The starting design is a 64-residue minibinder made of two helices joined by a short loop. It lies against large ribosomal subunit protein uL10 from Chloroflexota, shown here as what may be one domain of that protein.

Target: MPTARKETSVAELKKLVEKASIVIGAEYRGLTVKEVTALRRSLREAGVEVRVVKNRLFQLAAKQAGVPDAGQVVEGPTMIVFGYGDIVAPSKAIADYVRTARNAFAAKKVYLDGNVVAGSIVAELASLPTREQLIGQLAGAFMSPLQTFVNQINDSMQSFARLVDARAKQLEEAA

Starting design: MKIKKKKKKLKKILKLFFIIFILNFKILYILINGDSPSAYIKIYKLLKESIKINRELKKEIDSI

A model of the two together, with the target as the first chain:
Amino acid sequence: MPTARKETSVAELKKLVEKASIVIGAEYRGLTVKEVTALRRSLREAGVEVRVVKNRLFQLAAKQAGVPDAGQVVEGPTMIVFGYGDIVAPSKAIADYVRTARNAFAAKKVYLDGNVVAGSIVAELASLPTREQLIGQLAGAFMSPLQTFVNQINDSMQSFARLVDARAKQLEEAA
Amino acid sequence: MKIKKKKKKLKKILKLFFIIFILNFKILYILINGDSPSAYIKIYKLLKESIKINRELKKEIDSI
Repeated sequence: MPTARKETSVAELKKLVEKASIVIGAEYRGLTVKEVTALRRSLREAGVEVRVVKNRLFQLAAKQAGVPDAGQVVEGPTMIVFGYGDIVAPSKAIADYVRTARNAFAAKKVYLDGNVVAGSIVAELASLPTREQLIGQLAGAFMSPLQTFVNQINDSMQSFARLVDARAKQLEEAA
Repeated sequence: MKIKKKKKKLKKILKLFFIIFILNFKILYILINGDSPSAYIKIYKLLKESIKINRELKKEIDSI
């Protein structure tokens, strides 16, 4: 089943750009045909859309989609990776591939939040926890200072109870 | 005197409490108002700072 057809049109690219939460422009020169095939399969398994297109066609599609700045991710021969909804999965897939393959493949530029940023952000995005995990960590950050304060009160109360007990024992022995 | 040193430590503990809660409410504000990738990265960086300050607070309280 062809998931990365070479035949593309500006209209198709426009739809992809409009839907994308993240667009990653990656360097793929120096890879063998086998390496490119393995890369495409790896990214497909991560559920991301991959295109290799003429840079001018992509730039035109980005302009028509109302996000002309996204065209800056293409510089020279560029593999374009589209992530939808989830920004972590495509970043993690690319970061894992770069780490294990040790070939010339690298993220060059990334478009997100209306901005083009360096490809190094892929590693940062790959390490992000989920939204639920962040919410849980925030809840813990609210509770931690309160718990520390409660523990200090308990320790003070226990010290006072030990003092009272020691004094009671002292009085018993005096009798 | 130990009394003057304890007053300085209590002031620091209170300051750290306020800093933690200001940071946590800032994170909450960003989380409610945005779900963009840039906001997500900022939330995580601020959260790591909040956790770091929480450790400092615990250290100050434990030294009493």

The binder's first helix sets Phe17, Phe21, Phe25, Ile27 and Leu28 against a nonpolar helical stretch of the target that includes Leu138, Phe142, Pro145 and Leu146. Its second helix runs from the target's Ile87, Leu112 and Asp113, past Leu134, to Thr148 and Gln152. Every structure here is computed, and every verdict on binding comes from a prediction about the interface, not a measurement. Each design is built on the best one so far, called the template, and compared with it.

## Design 1

What happens with leucine in place of Phe25, phenylalanine in place of Tyr40 and glutamine in place of Lys58?

Computed binding goes down. All three keep their target partners, and Phe40 adds Arg131. Elsewhere, though, binder Phe21 leaves the target's Pro145 and Leu146, and Leu31 loses its backbone hydrogen bond to target Arg131. A looser first helix may explain the drop.

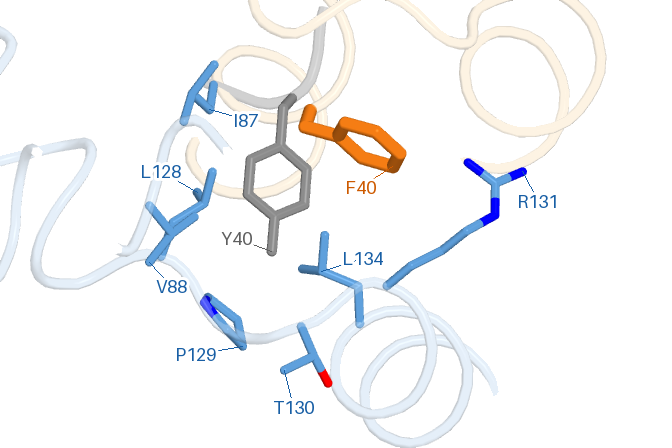
Phenylalanine in place of Tyr40 near target Arg131 and Leu134, with the old side chain gray, the new one orange and target residues blue. Each close-up shows one of several predicted models, with close polar atoms joined by dashes; the text counts only contacts that most of the models share.

## Design 2

How does the binder fare with glutamate in place of Ile27, aspartate in place of Leu31 and lysine in place of Gly34?

It ranks far worse, with no reliable placement on the target. In the template, Ile27 rests on target Leu138, Leu31 lies against Arg131, and loop residue Gly34 grazes that arginine. Charged groups are costly to pull out of water, so putting two where nonpolar side chains sat is a plausible cause.

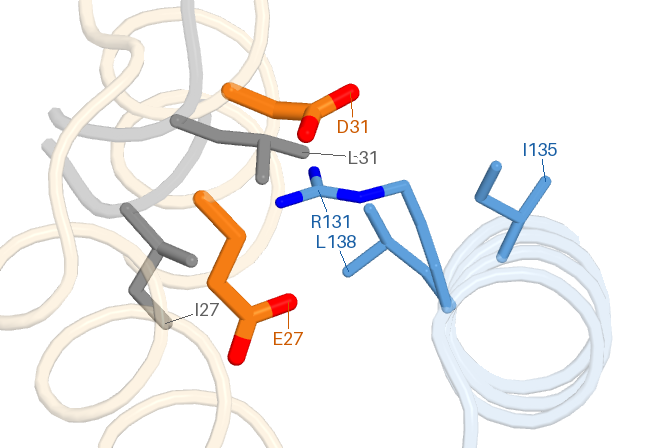
Aspartate in place of Leu31 and glutamate in place of Ile27, with target Arg131, Ile135 and Leu138.

## Design 3

What follows from tyrosine in place of Phe25, serine in place of Asp35, valine in place of Ile41 and serine in place of Asn54?

The modelled interaction gets weaker. Tyr25 fails to hold the target's Phe142, and Ser35 makes no lasting contact. Val41 still meets target Leu125, while Ser54 keeps a hydrogen bond to the backbone of Ala141 but drops the one to Ser144. Binder Phe21 and Asn24 also lose contacts, again suggesting a loosened first helix.

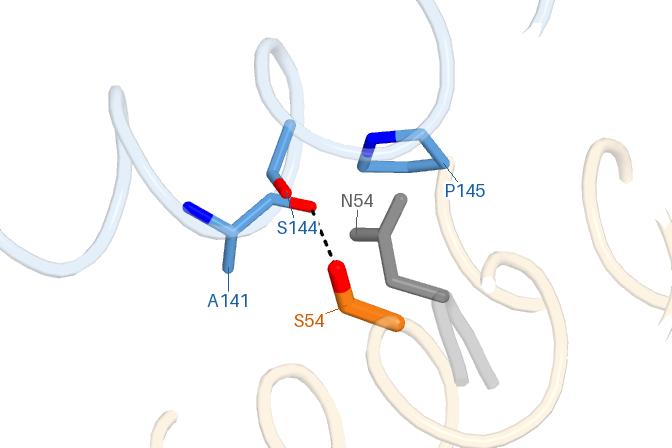
Serine in place of Asn54, with target Ala141, Ser144 and Pro145.

## Design 4

What is the effect of tryptophan in place of Ile27, leucine in place of Tyr40 and methionine in place of Ser50?

The predicted effect is negative, and the binder's position becomes uncertain. The original residues touch the target's Leu138, Leu134 and, faintly, Ala141, respectively. Tryptophan and methionine both add bulk and may crowd the interface, but no single change can be blamed.

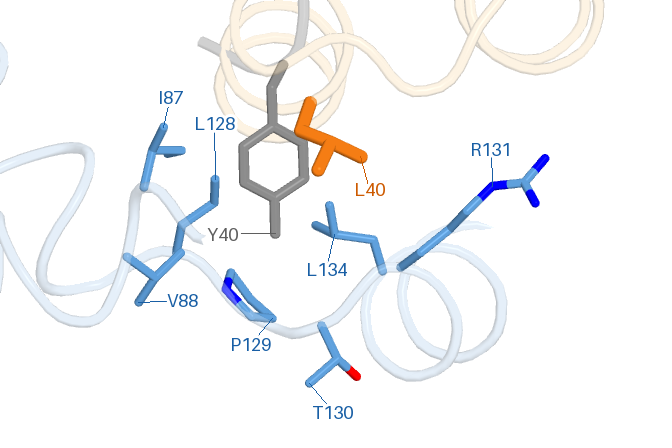
Leucine in place of Tyr40, with target Leu128, Arg131 and Leu134.

## Design 5

Where does the design rank with methionine in place of Phe17, tyrosine in place of Phe25 and leucine in place of Ile61?

It ranks far worse, and no dependable complex emerges. In the template, Phe17 covers target Pro145, Phe25 meets Phe142, and Ile61 lies on Thr148 and Gln152. Altering three packing points together may be too much, although the contacts cannot show why such modest changes cost so heavily.

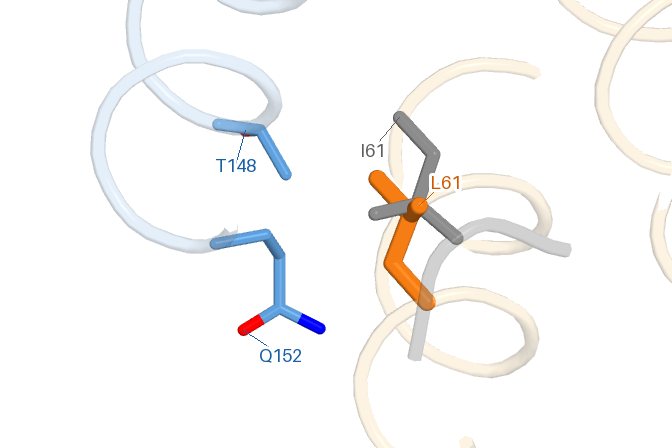
Leucine in place of Ile61, with target Thr148 and Gln152.

## Design 6

What comes of methionine in place of Phe25, phenylalanine in place of Leu28 and threonine in place of Leu47?

Computed binding goes down sharply, leaving no trustworthy pose. Leu28 and Leu47 normally reach target Leu138 from opposite binder helices, with Phe25 nearby on Phe142. One leucine becomes bulkier and the other smaller and more polar, which probably spoils the fit around Leu138.

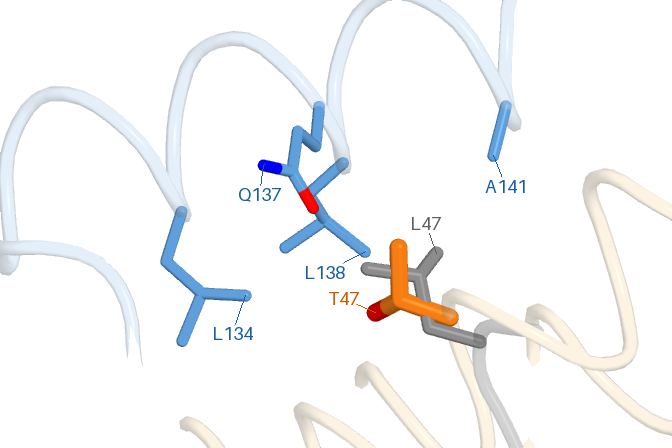
Threonine in place of Leu47, with target Gln137 and Leu138.

## Design 7

What does tyrosine in place of Pro37, at the start of the second helix, do on its own?

The design ranks about the same, so the template stays. Proline sits against target Ile87, Leu112 and Asp113. Tyrosine lies on Leu112 and Leu125 and hydrogen bonds to Glu124 and, through its backbone, to Asp113. However, binder Lys45 loses its salt bridge to Glu124 and Ile41 leaves Leu125, so gains and losses seem to cancel.

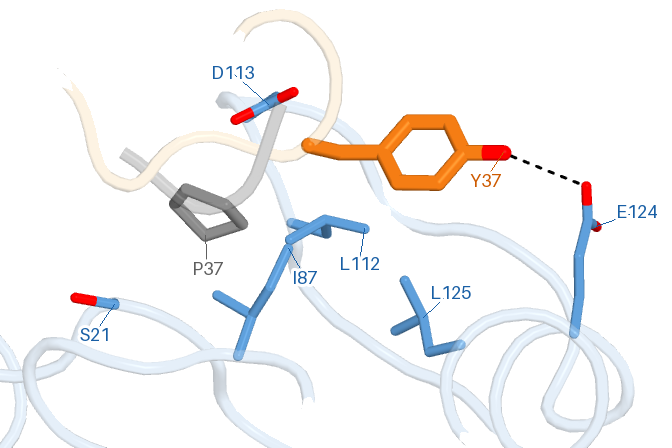
Tyrosine in place of Pro37, with target Leu112, Asp113, Glu124 and Leu125.

## Design 8

What about lysine in place of Asp35, in the loop?

Computed binding is essentially unchanged, and the change is not kept. Either side chain only brushes the target's Arg131, which is probably why reversing the charge matters so little.

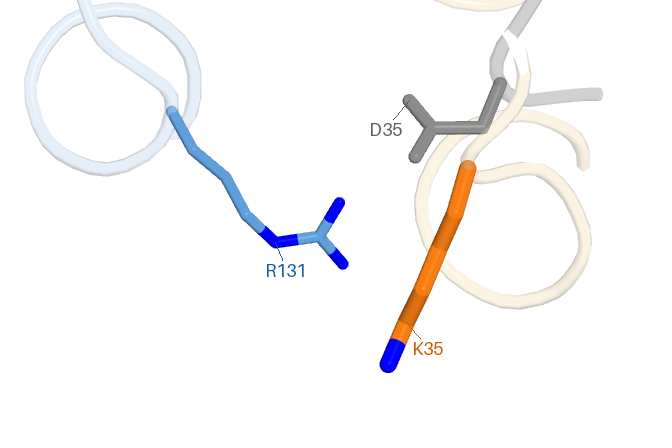
Lysine in place of Asp35, with target Arg131.

## Design 9

How does the first helix respond to alanine in place of Ile27?

The modelled interaction gets stronger, and this design becomes the template. Alanine hardly reaches target Leu138, where isoleucine packed. Meanwhile, the backbone of binder Gly34 gains a hydrogen bond to target Arg131, and Ile41 reaches Leu128, although Asn54 loses its hydrogen bond to Ser144. The smaller side chain may let the loop and second helix settle more favorably.

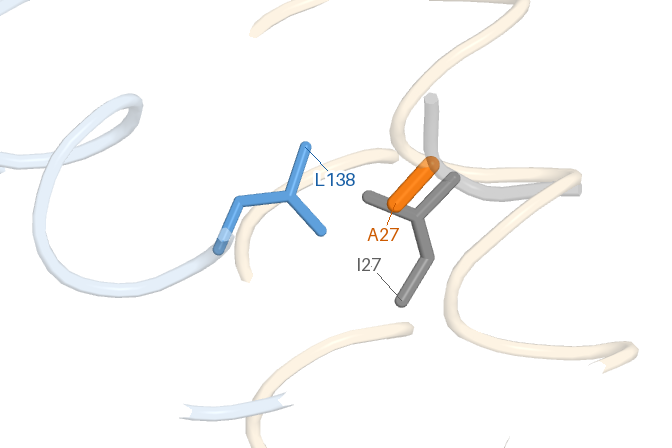
Alanine in place of Ile27, with target Leu138.

## Design 10

With Ala27 present, what does tyrosine in place of Pro37 do?

It is expected to be a weaker binder. The ring adds contacts with target Ile121 and Leu125 and hydrogen bonds to Glu124. Its binder neighbors give ground: Ser38 loses a hydrogen bond to target Asp113, Tyr40 loses one to Arg131, and Ile41 leaves Ile121. As in design 7, the tyrosine appears to compete with nearby residues.

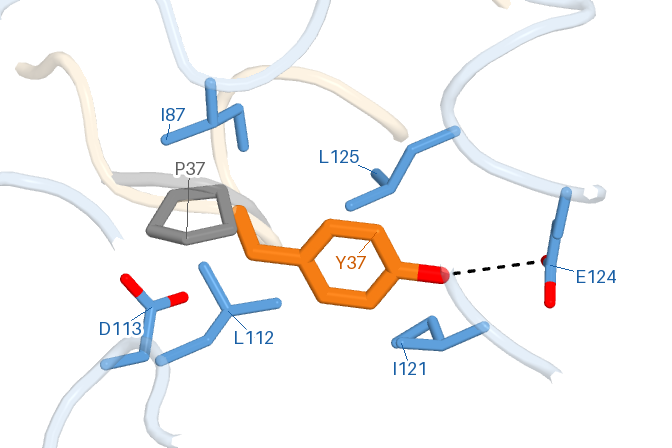
Tyrosine in place of Pro37, with target Ile121, Glu124 and Leu125 and the old binder overlaid on the new pose.

## Design 11

What results from lysine in place of Asp35, asparagine in place of Tyr40 and leucine in place of Ile41?

Computed binding goes up, and all three changes join Ala27 in the template. Lys35 gives up the salt bridge that Asp35 had come to make with target Arg131. Asn40 also lets go of Arg131 but stays on Leu128 and Leu134, while Leu41 keeps the nonpolar patch of Ile121, Leu125 and Leu128. Binder Asn54 regains its hydrogen bond to target Ser144. These contacts do not clearly explain the gain.

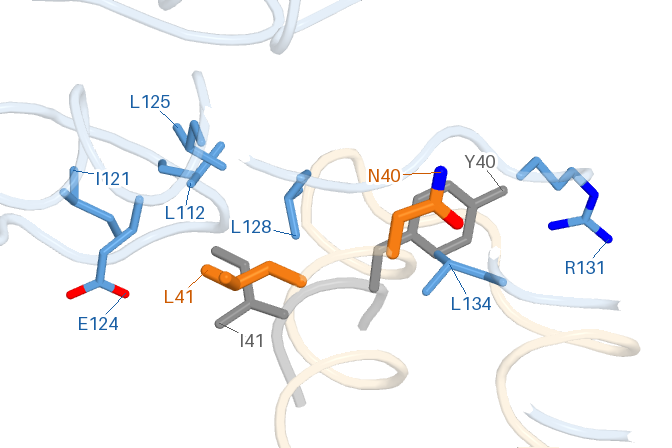
Leucine in place of Ile41 and asparagine in place of Tyr40, with target Ile121, Leu125, Leu128 and Leu134.

## Design 12

What happens with valine in place of each of Ile20, Ile43 and Ile61, plus isoleucine in place of Leu47?

The predicted effect is roughly neutral, and the template stands. Val20 still touches target Pro145, Val43 touches Leu134, Ile47 touches Gln137 and Leu138, and Val61 touches Thr148 and Gln152. These sites seem to accept small differences in shape when the side chains stay aliphatic.

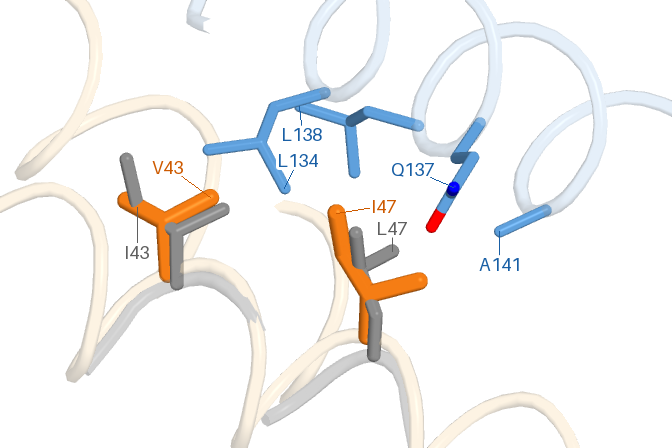
Isoleucine in place of Leu47 and valine in place of Ile43, with target Leu134, Gln137 and Leu138.

## Design 13

What is predicted for lysine in place of Asn24, arginine in place of Phe25, phenylalanine in place of Leu47 and leucine in place of Asn54?

The modelled interaction gets much weaker, and no convincing pose is found. The two asparagines had hydrogen bonded to the target's Ala141 backbone and Ser144. Both are gone, two positive charges arrive where the binder met target Phe142, and a ring is added at the Leu138 contact. Any of these could contribute.

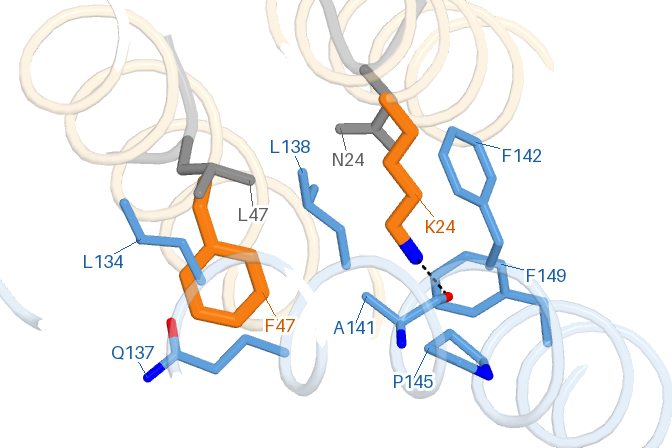
Lysine in place of Asn24 and phenylalanine in place of Leu47, with target Leu138, Ala141 and Phe142.

## Design 14

How does tyrosine in place of Ile20 affect the interface?

The predicted effect is negative. Tyrosine keeps the contact with target Pro145 and hydrogen bonds to the backbone of Ala141, but binder Asn24 loses its own bond there. Phe17 and Phe21 also come off the target's Leu146. The larger residue seems to take over an existing bond while disturbing the packing nearby.

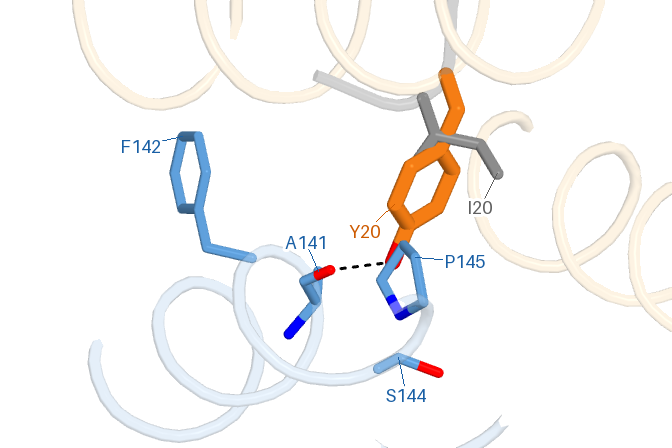
Tyrosine in place of Ile20, with target Ala141 and Pro145.

## Design 15

What comes of serine in place of Gly34, tyrosine in place of Pro37, threonine in place of Ser38 and phenylalanine in place of Leu57?

This design is expected to be a stronger binder, and all four changes enter the template. Ser34 makes a backbone hydrogen bond to target Arg131, which binder Lys35 and Asn40 now also contact. Tyr37 lies on target Ile87 and Leu112 and hydrogen bonds to the backbone of Gly85 instead of to Glu124. Thr38 preserves the bonds to Asp113, and Phe57 extends from Pro145 to Thr148. Different neighbors may give the tyrosine a better orientation than in designs 7 and 10, but the credit belongs to the group.

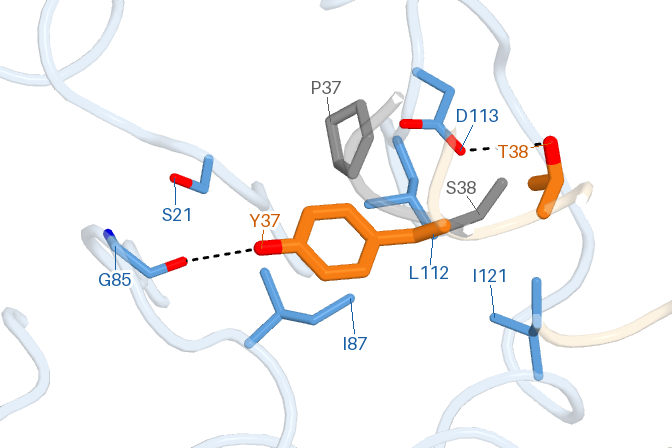
Tyrosine in place of Pro37 and threonine in place of Ser38, with target Gly85, Ile87, Leu112 and Asp113.

## Design 16

What follows from leucine in place of Phe25, arginine in place of Asn40 and tyrosine in place of Asn54?

Computed binding holds about level, so none of these is kept. Leu25 stays on target Phe142. Arg40 hydrogen bonds to the backbone of Pro129 instead of to Arg131, and Tyr54 bonds to Thr148 instead of Ser144. Binder Ile13 and Phe17 reach target Phe149, while Phe21 leaves Pro145 and Lys58 leaves Thr148. The trades appear to balance.

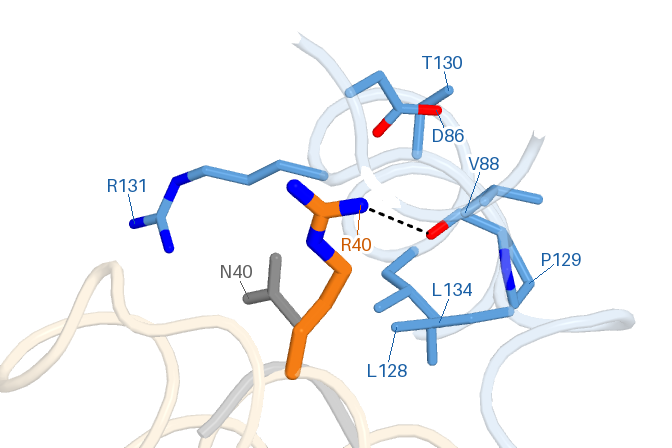
Arginine in place of Asn40, with target Leu128, Pro129, Thr130 and Leu134.

## What this target wants

Design 15 is the best overall, ranking far better than the start with a confidently predicted interface. It carries Ala27, Ser34, Lys35, Tyr37, Thr38, Asn40, Leu41 and Phe57.

Final design: MKIKKKKKKLKKILKLFFIIFILNFKALYILINSKSYTANLKIYKLLKESIKINREFKKEIDSI

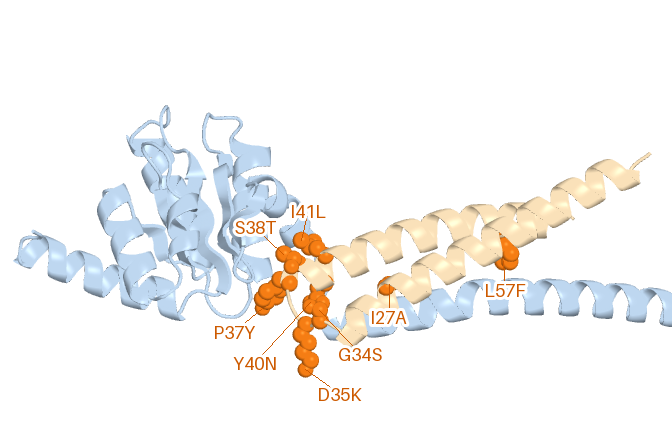
The whole final complex, with the target pale blue, the binder pale orange and side chains that differ from the start as orange spheres.

The predictions favor nonpolar cover for the target's Leu138, Phe142, Pro145 and Leu146, supplied by binder Phe17, Phe21, Phe25, Leu28 and Leu47, with a compact aliphatic residue at 20. Position 27 does best small, and alanine there is the only change that improves the ranking by itself. Along the second helix, Leu41 and Tyr44 cover the patch around target Leu128, while Phe57 and Ile61 meet Thr148.

Polar contacts border this core. Binder Asn24 bonds to the target's Ala141 backbone, Thr38 to Asp113 and Lys45 to Glu124, while Asn40 and the backbone at 31 and 34 hold Arg131. Positions 40 and 54 accept quite different hydrogen-bonding side chains, and Tyr37 is favored only together with other changes.

The predictions argue against tyrosine at 20. Less certainly, because these changes come in groups, they also argue against charges at 24, 25, 27 and 31, tyrosine at 25, and large rings at 27, 28 and 47.